# Fitting a minibinder to Q9VHN3, substitution by substitution

A tyrosine sits in a loop of the protein with UniProt accession Q9VHN3, at the end of a run of small and greasy residues. That loop, several strand residues and a helix rich in charged side chains make up the site for a 102-residue minibinder. Structures and binding changes alike are computed here, not measured in the lab.

The target: MDPDDDLVLENEAEEIERLQLPEELKKPIDPEEEDERVARIEFNCSGCEMHEMVHYFGRKPPFALGVIYPEDNYVMRDPFQPPPPRWQSKPEYYIAMGTKCSICSKTVCKDPGCSFYYTASFCLPCGKEELKNWPPEAQARIRKQMSVSQGRQT

The starting binder: KPSETVIVIIVGDDPEELEEALEEIVEEAERLGLDIIIRIDDGRIIVLVRNLWERDAERIAELAEELAEELGVEVVVEIVEGLSEQEAVRLAWELLMELEEE

Structure prediction before any mutation:
């Protein structure tokens, strides 16, 4: 049981996010508070320049109450939204950043220029190799997605 | 670019009927290769099916309506466009709250 529930009337997580999380919060010598709100998992998209620290990797992020993903996801608390008061039992705001490609295990974000989902998540290169095996409708969607990513300046 | 999300809210007082409805929806979504997120909240099940084409969204909605009639569960289905995952989760929560207010 996290004692934060009983002791904080002002949202501690919101306060930390307002302070722009200094680099020293990554250090193991921070005050000994168990800080489930500190993002400690590195996420680097292999398809673009995205790099973020996230809070969770798996199927059931504890801060996204009740959410179950079909595959492991890199998930962060939404830095732009305050968490709801705990007494409201509302879902906390979160962002699913990405996942691992089912073929090559490279990390990819959810941007359609980096990955897509059909039965599992694929980076675009691996998805190209799998396209031949999919129904024509799925192939058309993926080819359209790839066309947009190549012509993003068009 | 897939833009469709189907929100299926299943409410009932019999856990076996709820689980059966959930299983059928999940099986159909998996058969179609769809990305699903399940939220279970004490007698209520919210299934978010994402990255749909319009035809797949209609198929899931039809299945949910059939299950409501067959199993006697209450089902609310909403098809939405252009929402991020967290926007869809929040909308599903708002729909559930409106259902309980009645």
């Amino acid at each position: 049981m996290d004692p934060d529930d009983d002791l904080v009337l002002e949202n501690e997580a919101e306060e930390i996010e307002r302070l722009q999380l200094p680099e020293e919060l990554k250090k193991p010598i921070d005050p000994e508070e168990e800080d489930e709100r500190v993002a400690r998992i590195e996420f680097n998209c292999s398809g673009c320049e995205m790099h973020e620290m996230v809070h969770y990797f798996g199927r059931k992020p504890p801060f996204a109450l009740g959410v179950i993903y079909p595959e492991d996801n890199y998930v962060m608390r939404d830095p732009f939204q305050p968490p709801p008061p705990r007494w409201q039992s509302k879902p906390e705001y979160y962002i699913a950043m990405g996942t691992k490609c089912s073929i090559c295990s490279k990390t990819v974000c959810k941007d359609p220029g980096c990955s897509f989902y059909y039965t599992a998540s694929f980076c675009l290169p691996c998805g190209k190799e799998e396209l031949k095996n999919w129904p024509p409708e799925a192939q058309a969607r993926i080819r359209k997605q790839m066309s947009v990513s190549q012509g993003r300046q068009t | 670019k897939p833009s469709e999300t189907v929100i299926v809210i299943i409410v009932g007082d019999d856990p076996e009927e709820l689980e059966e409805a959930l299983e059928e929806i999940v099986e159909e979504a998996e058969r179609l290769g769809l990305d699903i997120i399940i939220r279970i909240d004490d007698g209520r099940i919210i299934v978010l099916v994402r990255n749909l084409w319009e035809r797949d969204a209609e198929r899931i909605a039809e299945l949910a309506e059939e299950l409501a009639e067959e199993l006697g569960v209450e089902v609310v289905v909403e098809i939405v466009e252009g929402l991020s995952e967290q926007e869809a989760v929040r909308l599903a929560w708002e729909l559930l709250m409106e259902l309980e207010e009645e």

The tyrosine is the target's Y69. Each step makes one or more substitutions in the parent sequence, meaning the best binder so far, and is compared with it.

## Step 1: R55Y

R55Y leaves computed binding about the same. The starting binder has no reliable placement on the target, and a tyrosine replacing this arginine in its second helix finds no consistent partner. R55 stays.

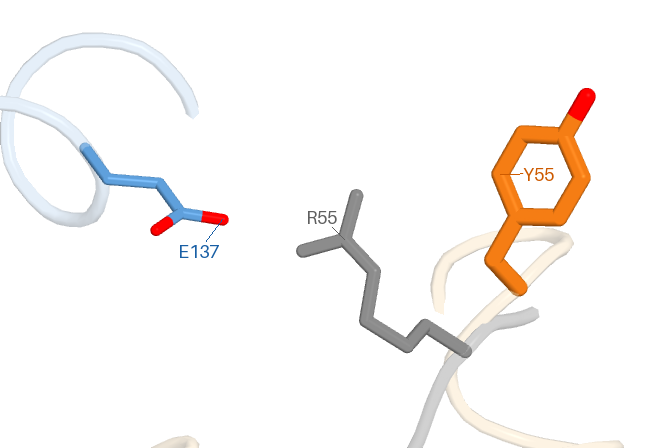
R55Y beside target E137, with the old side chain in gray, the new one in orange and the target in blue. Throughout, dashed lines are the polar contacts of just the one model drawn; the text goes by what most predictions agree on, which may be fewer bonds.

## Step 2: V89I

V89I, in the binder's third helix, scores level with the parent sequence. Isoleucine adds a carbon while keeping valine's branched shape, and the binder's placement remains uncertain. The substitution is dropped.

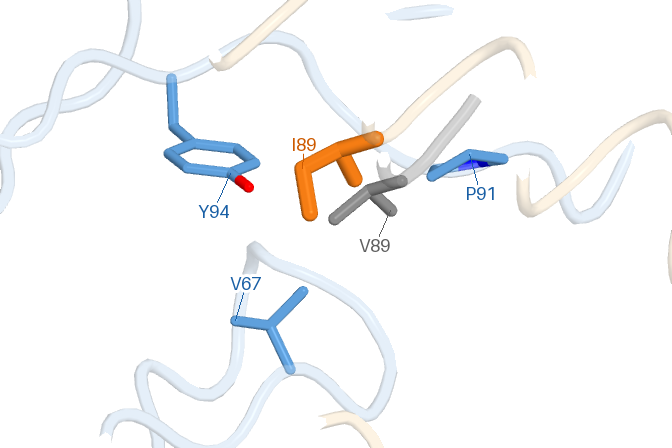
V89I with target V67, P91 and Y94.

## Step 3: R39K

With R39K, in the binder's second strand, computed binding hardly moves. One positive side chain replaces another, and there is still no dependable complex to interpret. R39 stays.

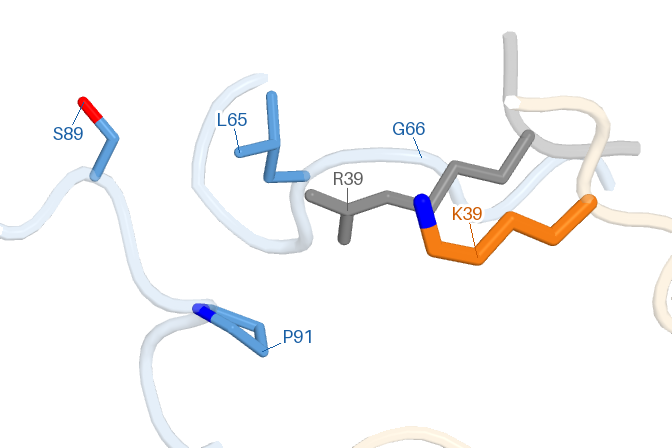
R39K with target L65, G66, S89 and P91.

## Step 4: V89M

V89M sends computed binding far up and is carried forward. The binder now has a defined position on the target, yet M89 only grazes the target's Y94. A long, unbranched side chain may suit this helix site better than valine or isoleucine, but so faint a contact does not explain so large a gain.

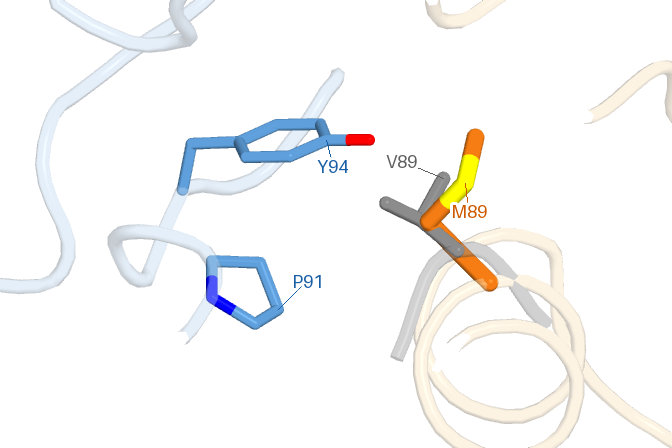
V89M with target P91 and Y94.

## Step 5: I37M and Q86R

Together, I37M and Q86R score far below the parent sequence. In the binder's second strand, I37 rests against target Y69, and methionine reaches V67 as well. In the third helix, Q86 only brushes target Y94, I95 and A96, whereas arginine lies against I95 and forms a salt bridge with D78.

Elsewhere, binder R55 gains target E137, but binder R39 loses target P91 and binder W93 loses target S89 and K90. Those losses may outweigh the additions, though neither substitution can be blamed alone. Both are dropped.

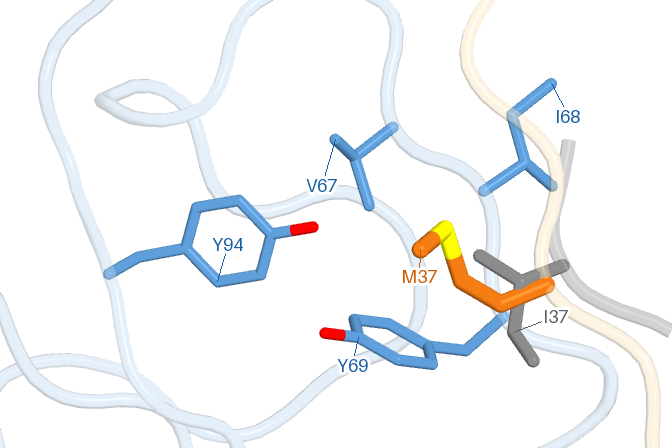
I37M with target V67, I68, Y69 and Y94.

## Step 6: D35A and R39I

Computed binding goes down sharply with D35A and R39I. At binder loop position 35, alanine keeps the aspartate's contact with target Y117. Binder R39 hydrogen-bonds to the backbone of target L65 and lies along V67 and P91, while isoleucine retains only V67. Losing arginine's reach and hydrogen bond is a plausible cause, although the pair does not isolate it. Binder W93 again leaves target S89 and K90. Neither substitution is kept.

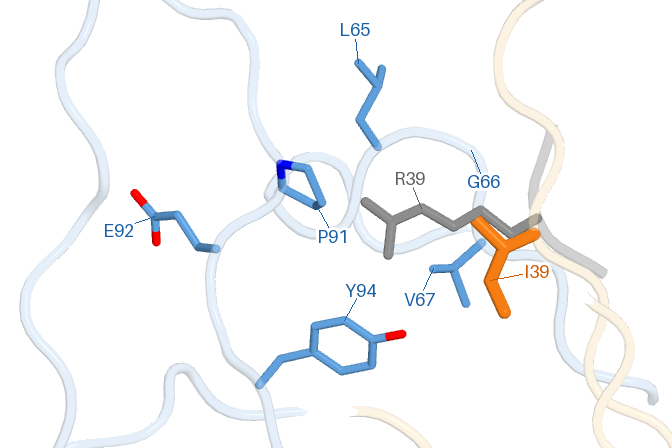
R39I with target L65, G66, V67 and P91.

## Step 7: D35E and I40K

D35E with I40K scores above the parent sequence, and both carry forward. Glutamate, one carbon longer than aspartate, keeps target Y117 and reaches K110 for a salt bridge. Binder K40 preserves the second strand's backbone hydrogen bond to target G66 and adds contact with I68. Either addition could account for the gain.

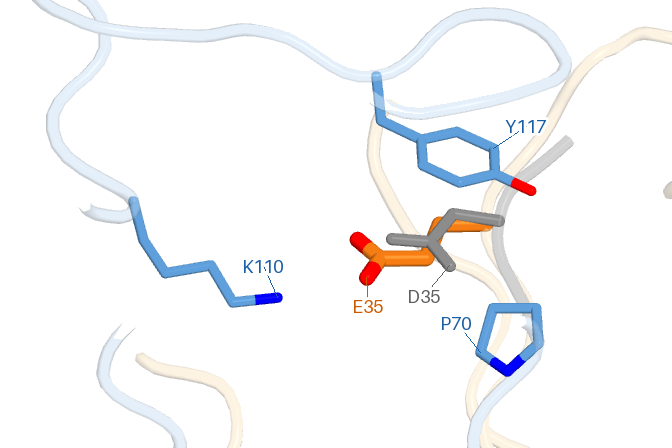
D35E with target P70, K110 and Y117.

## Step 8: E35I, W53D and Q86L

E35I, W53D and Q86L take computed binding far down, and the binder no longer has a reliable placement. In the parent sequence, E35 pairs with target K110, the loop residue W53 leans on target R141, and Q86 meets target I95. The substitutions remove a charge, an aromatic ring and a polar amide, but without a dependable structure the cause stays unclear. All three are dropped.

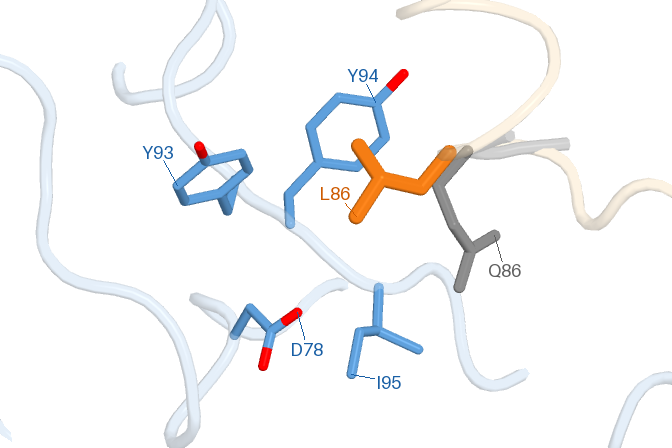
Q86L with target D78, Y93, Y94 and I95.

## Step 9: I38W, D41L and W53D

The combination of I38W, D41L and W53D scores about even with the parent sequence. In the binder's second strand, W38 keeps the backbone hydrogen bond to target I68 and adds packing against it, while L41 meets target L65 where aspartate had no regular partner. On the other hand, binder D53 only skims target R141, and binder K40 loses target I68.

Gains and losses may cancel. W53D is evidently tolerated in this company, so it need not explain step 8. The parent sequence stands.

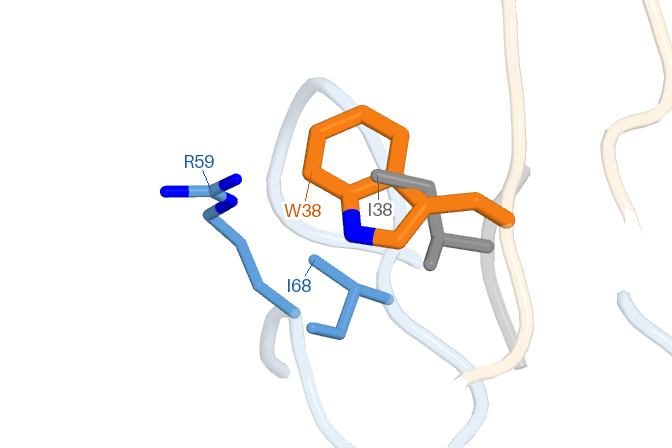
I38W with target R59 and I68.

## Step 10: R39Y, D41V and M89H

R39Y, D41V and M89H score far below the parent sequence. Binder Y39 and H89 each hydrogen-bond to target Y94, and binder V41 lightly touches target L65 and G66. However, Y39 gives up arginine's bond to the target's L65 backbone and its contacts with G66 and P91. This echoes step 6 and suggests that R39 matters, though losing M89 could also be costly. None is kept.

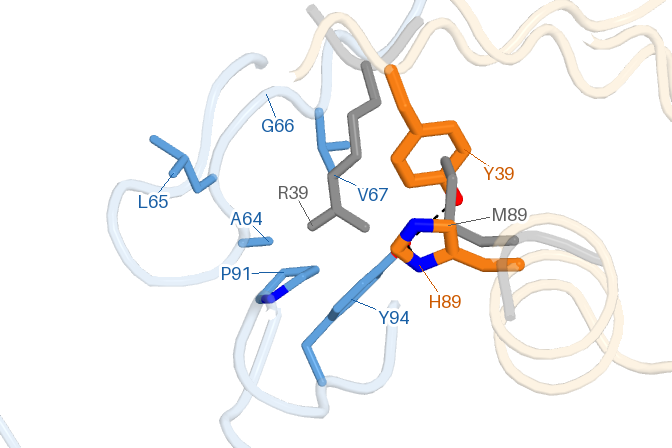
R39Y and M89H with target L65, G66, V67, P91 and Y94.

## Step 11: K1D, L34Y and D41I

Computed binding goes up with K1D, L34Y and D41I, and all three carry forward. At the binder's N-terminus, a lysine that barely met the like-charged target K144 becomes an aspartate that forms a salt bridge with it. Neighboring P2 settles against target R141, K144 and Q145.

In a binder loop, L34 only grazed target Y117 and R141, whereas tyrosine both rests on R141 and hydrogen-bonds to it. Binder I41 makes just faint contact with target L65 and P91. A better match to the target's charged helix seems the likeliest reason, with no single substitution isolated.

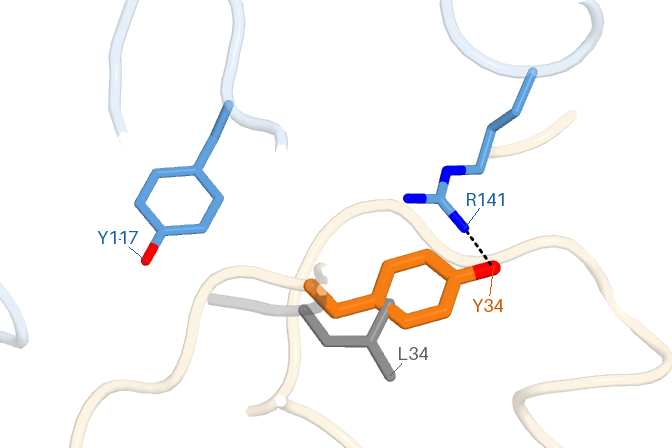
L34Y with target Y117 and R141.

## Step 12: I37M

On its own, I37M scores below the parent sequence. Methionine again reaches target V67 as well as Y69. Meanwhile binder R90 loses its salt bridge to target D78 and its contact with Y93, binder W53 leaves target K144, and binder E35 approaches the like-charged target E71. Isoleucine, whose branched shape suits strands, may seat the whole binder better. I37 stays.

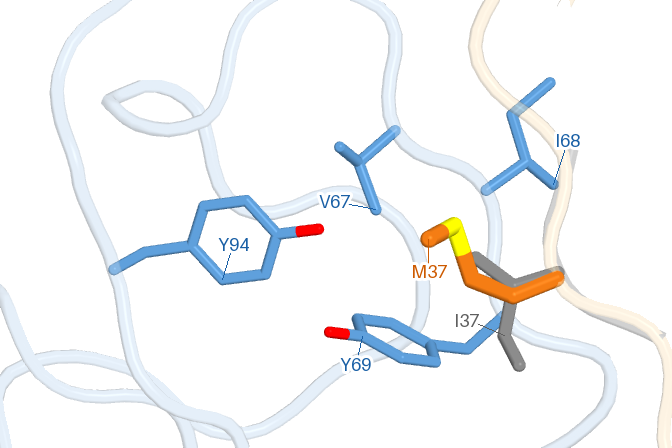
I37M with target V67, I68, Y69 and Y94.

## Step 13: E85M

E85M brings computed binding down. From the binder's third helix, glutamate lies against target Y69 and hydrogen-bonds to it. Methionine, a poor hydrogen-bond partner, holds no lasting contact. Binder R90, W53 and E35 shift as in step 12, suggesting that disturbing either partner of Y69 affects the wider interface. E85 stays.

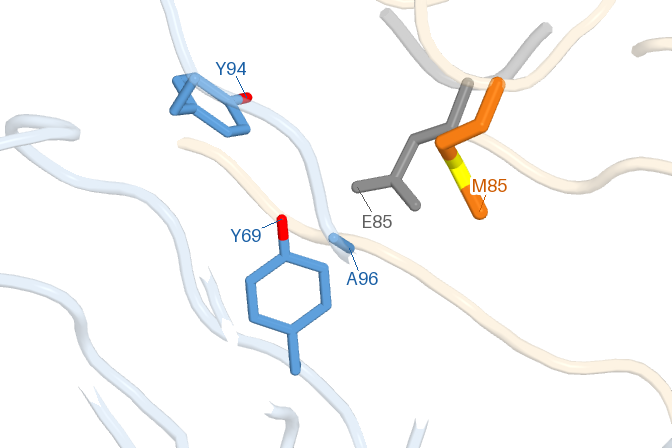
E85M with target Y69, Y94 and A96.

## Step 14: E35V and W93D

After E35V and W93D, computed binding is essentially unchanged. Valine keeps target Y117 but loses the K110 salt bridge. In the binder's third helix, aspartate keeps tryptophan's contact with target P91 but not K90. The links from binder W53 to target K144 and from binder R90 to target D78 also go, so those two losses alone probably do not explain steps 12 and 13. The parent sequence stands.

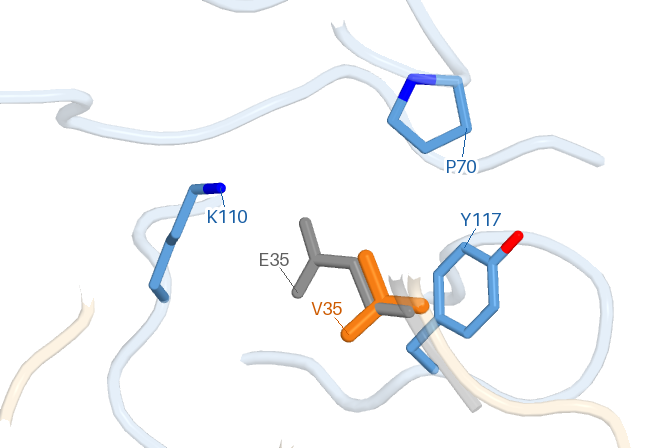
E35V with target P70, K110 and Y117.

## The resulting design

The best design is the one from step 11, carrying K1D, L34Y, D35E, I40K, D41I and V89M. It scores far above the start, and its predicted interface is confident.

Its sequence: DPSETVIVIIVGDDPEELEEALEEIVEEAERLGYEIIIRKIDGRIIVLVRNLWERDAERIAELAEELAEELGVEVVVEIVEGLSEQEAMRLAWELLMELEEE

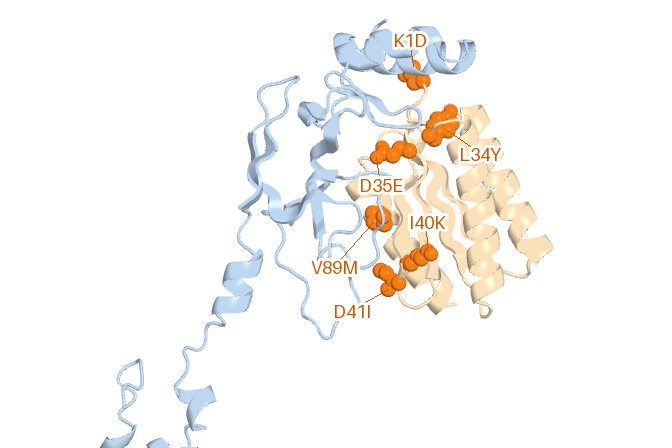
The whole final complex, with the target in pale blue, the binder in pale orange and side chains that differ from the start as orange spheres.

## What this target wants

The predictions favor a binder strand laid along the target's L65 to Y69 loop, with backbone hydrogen bonds from binder positions 38 and 40 to target I68 and G66. Those bonds survive side-chain changes. Their neighbors appear choosier: isoleucine at 37 against target Y69, and arginine at 39 reaching the target's L65 backbone and P91.

In the binder's third helix, the predictions favor methionine over valine or isoleucine at 89, and glutamate at 85 to hydrogen-bond with target Y69. Facing the target's helix, they favor an acid at binder position 1 for K144 together with tyrosine at 34 for R141. Glutamate at 35 complements target K110, although that salt bridge appears dispensable.

The predictions argue against methionine at 37 or 85 and, less certainly because other substitutions came along, against isoleucine or tyrosine at 39 and arginine or leucine at 86. An extra local contact is no guarantee of better computed binding when others loosen across the interface.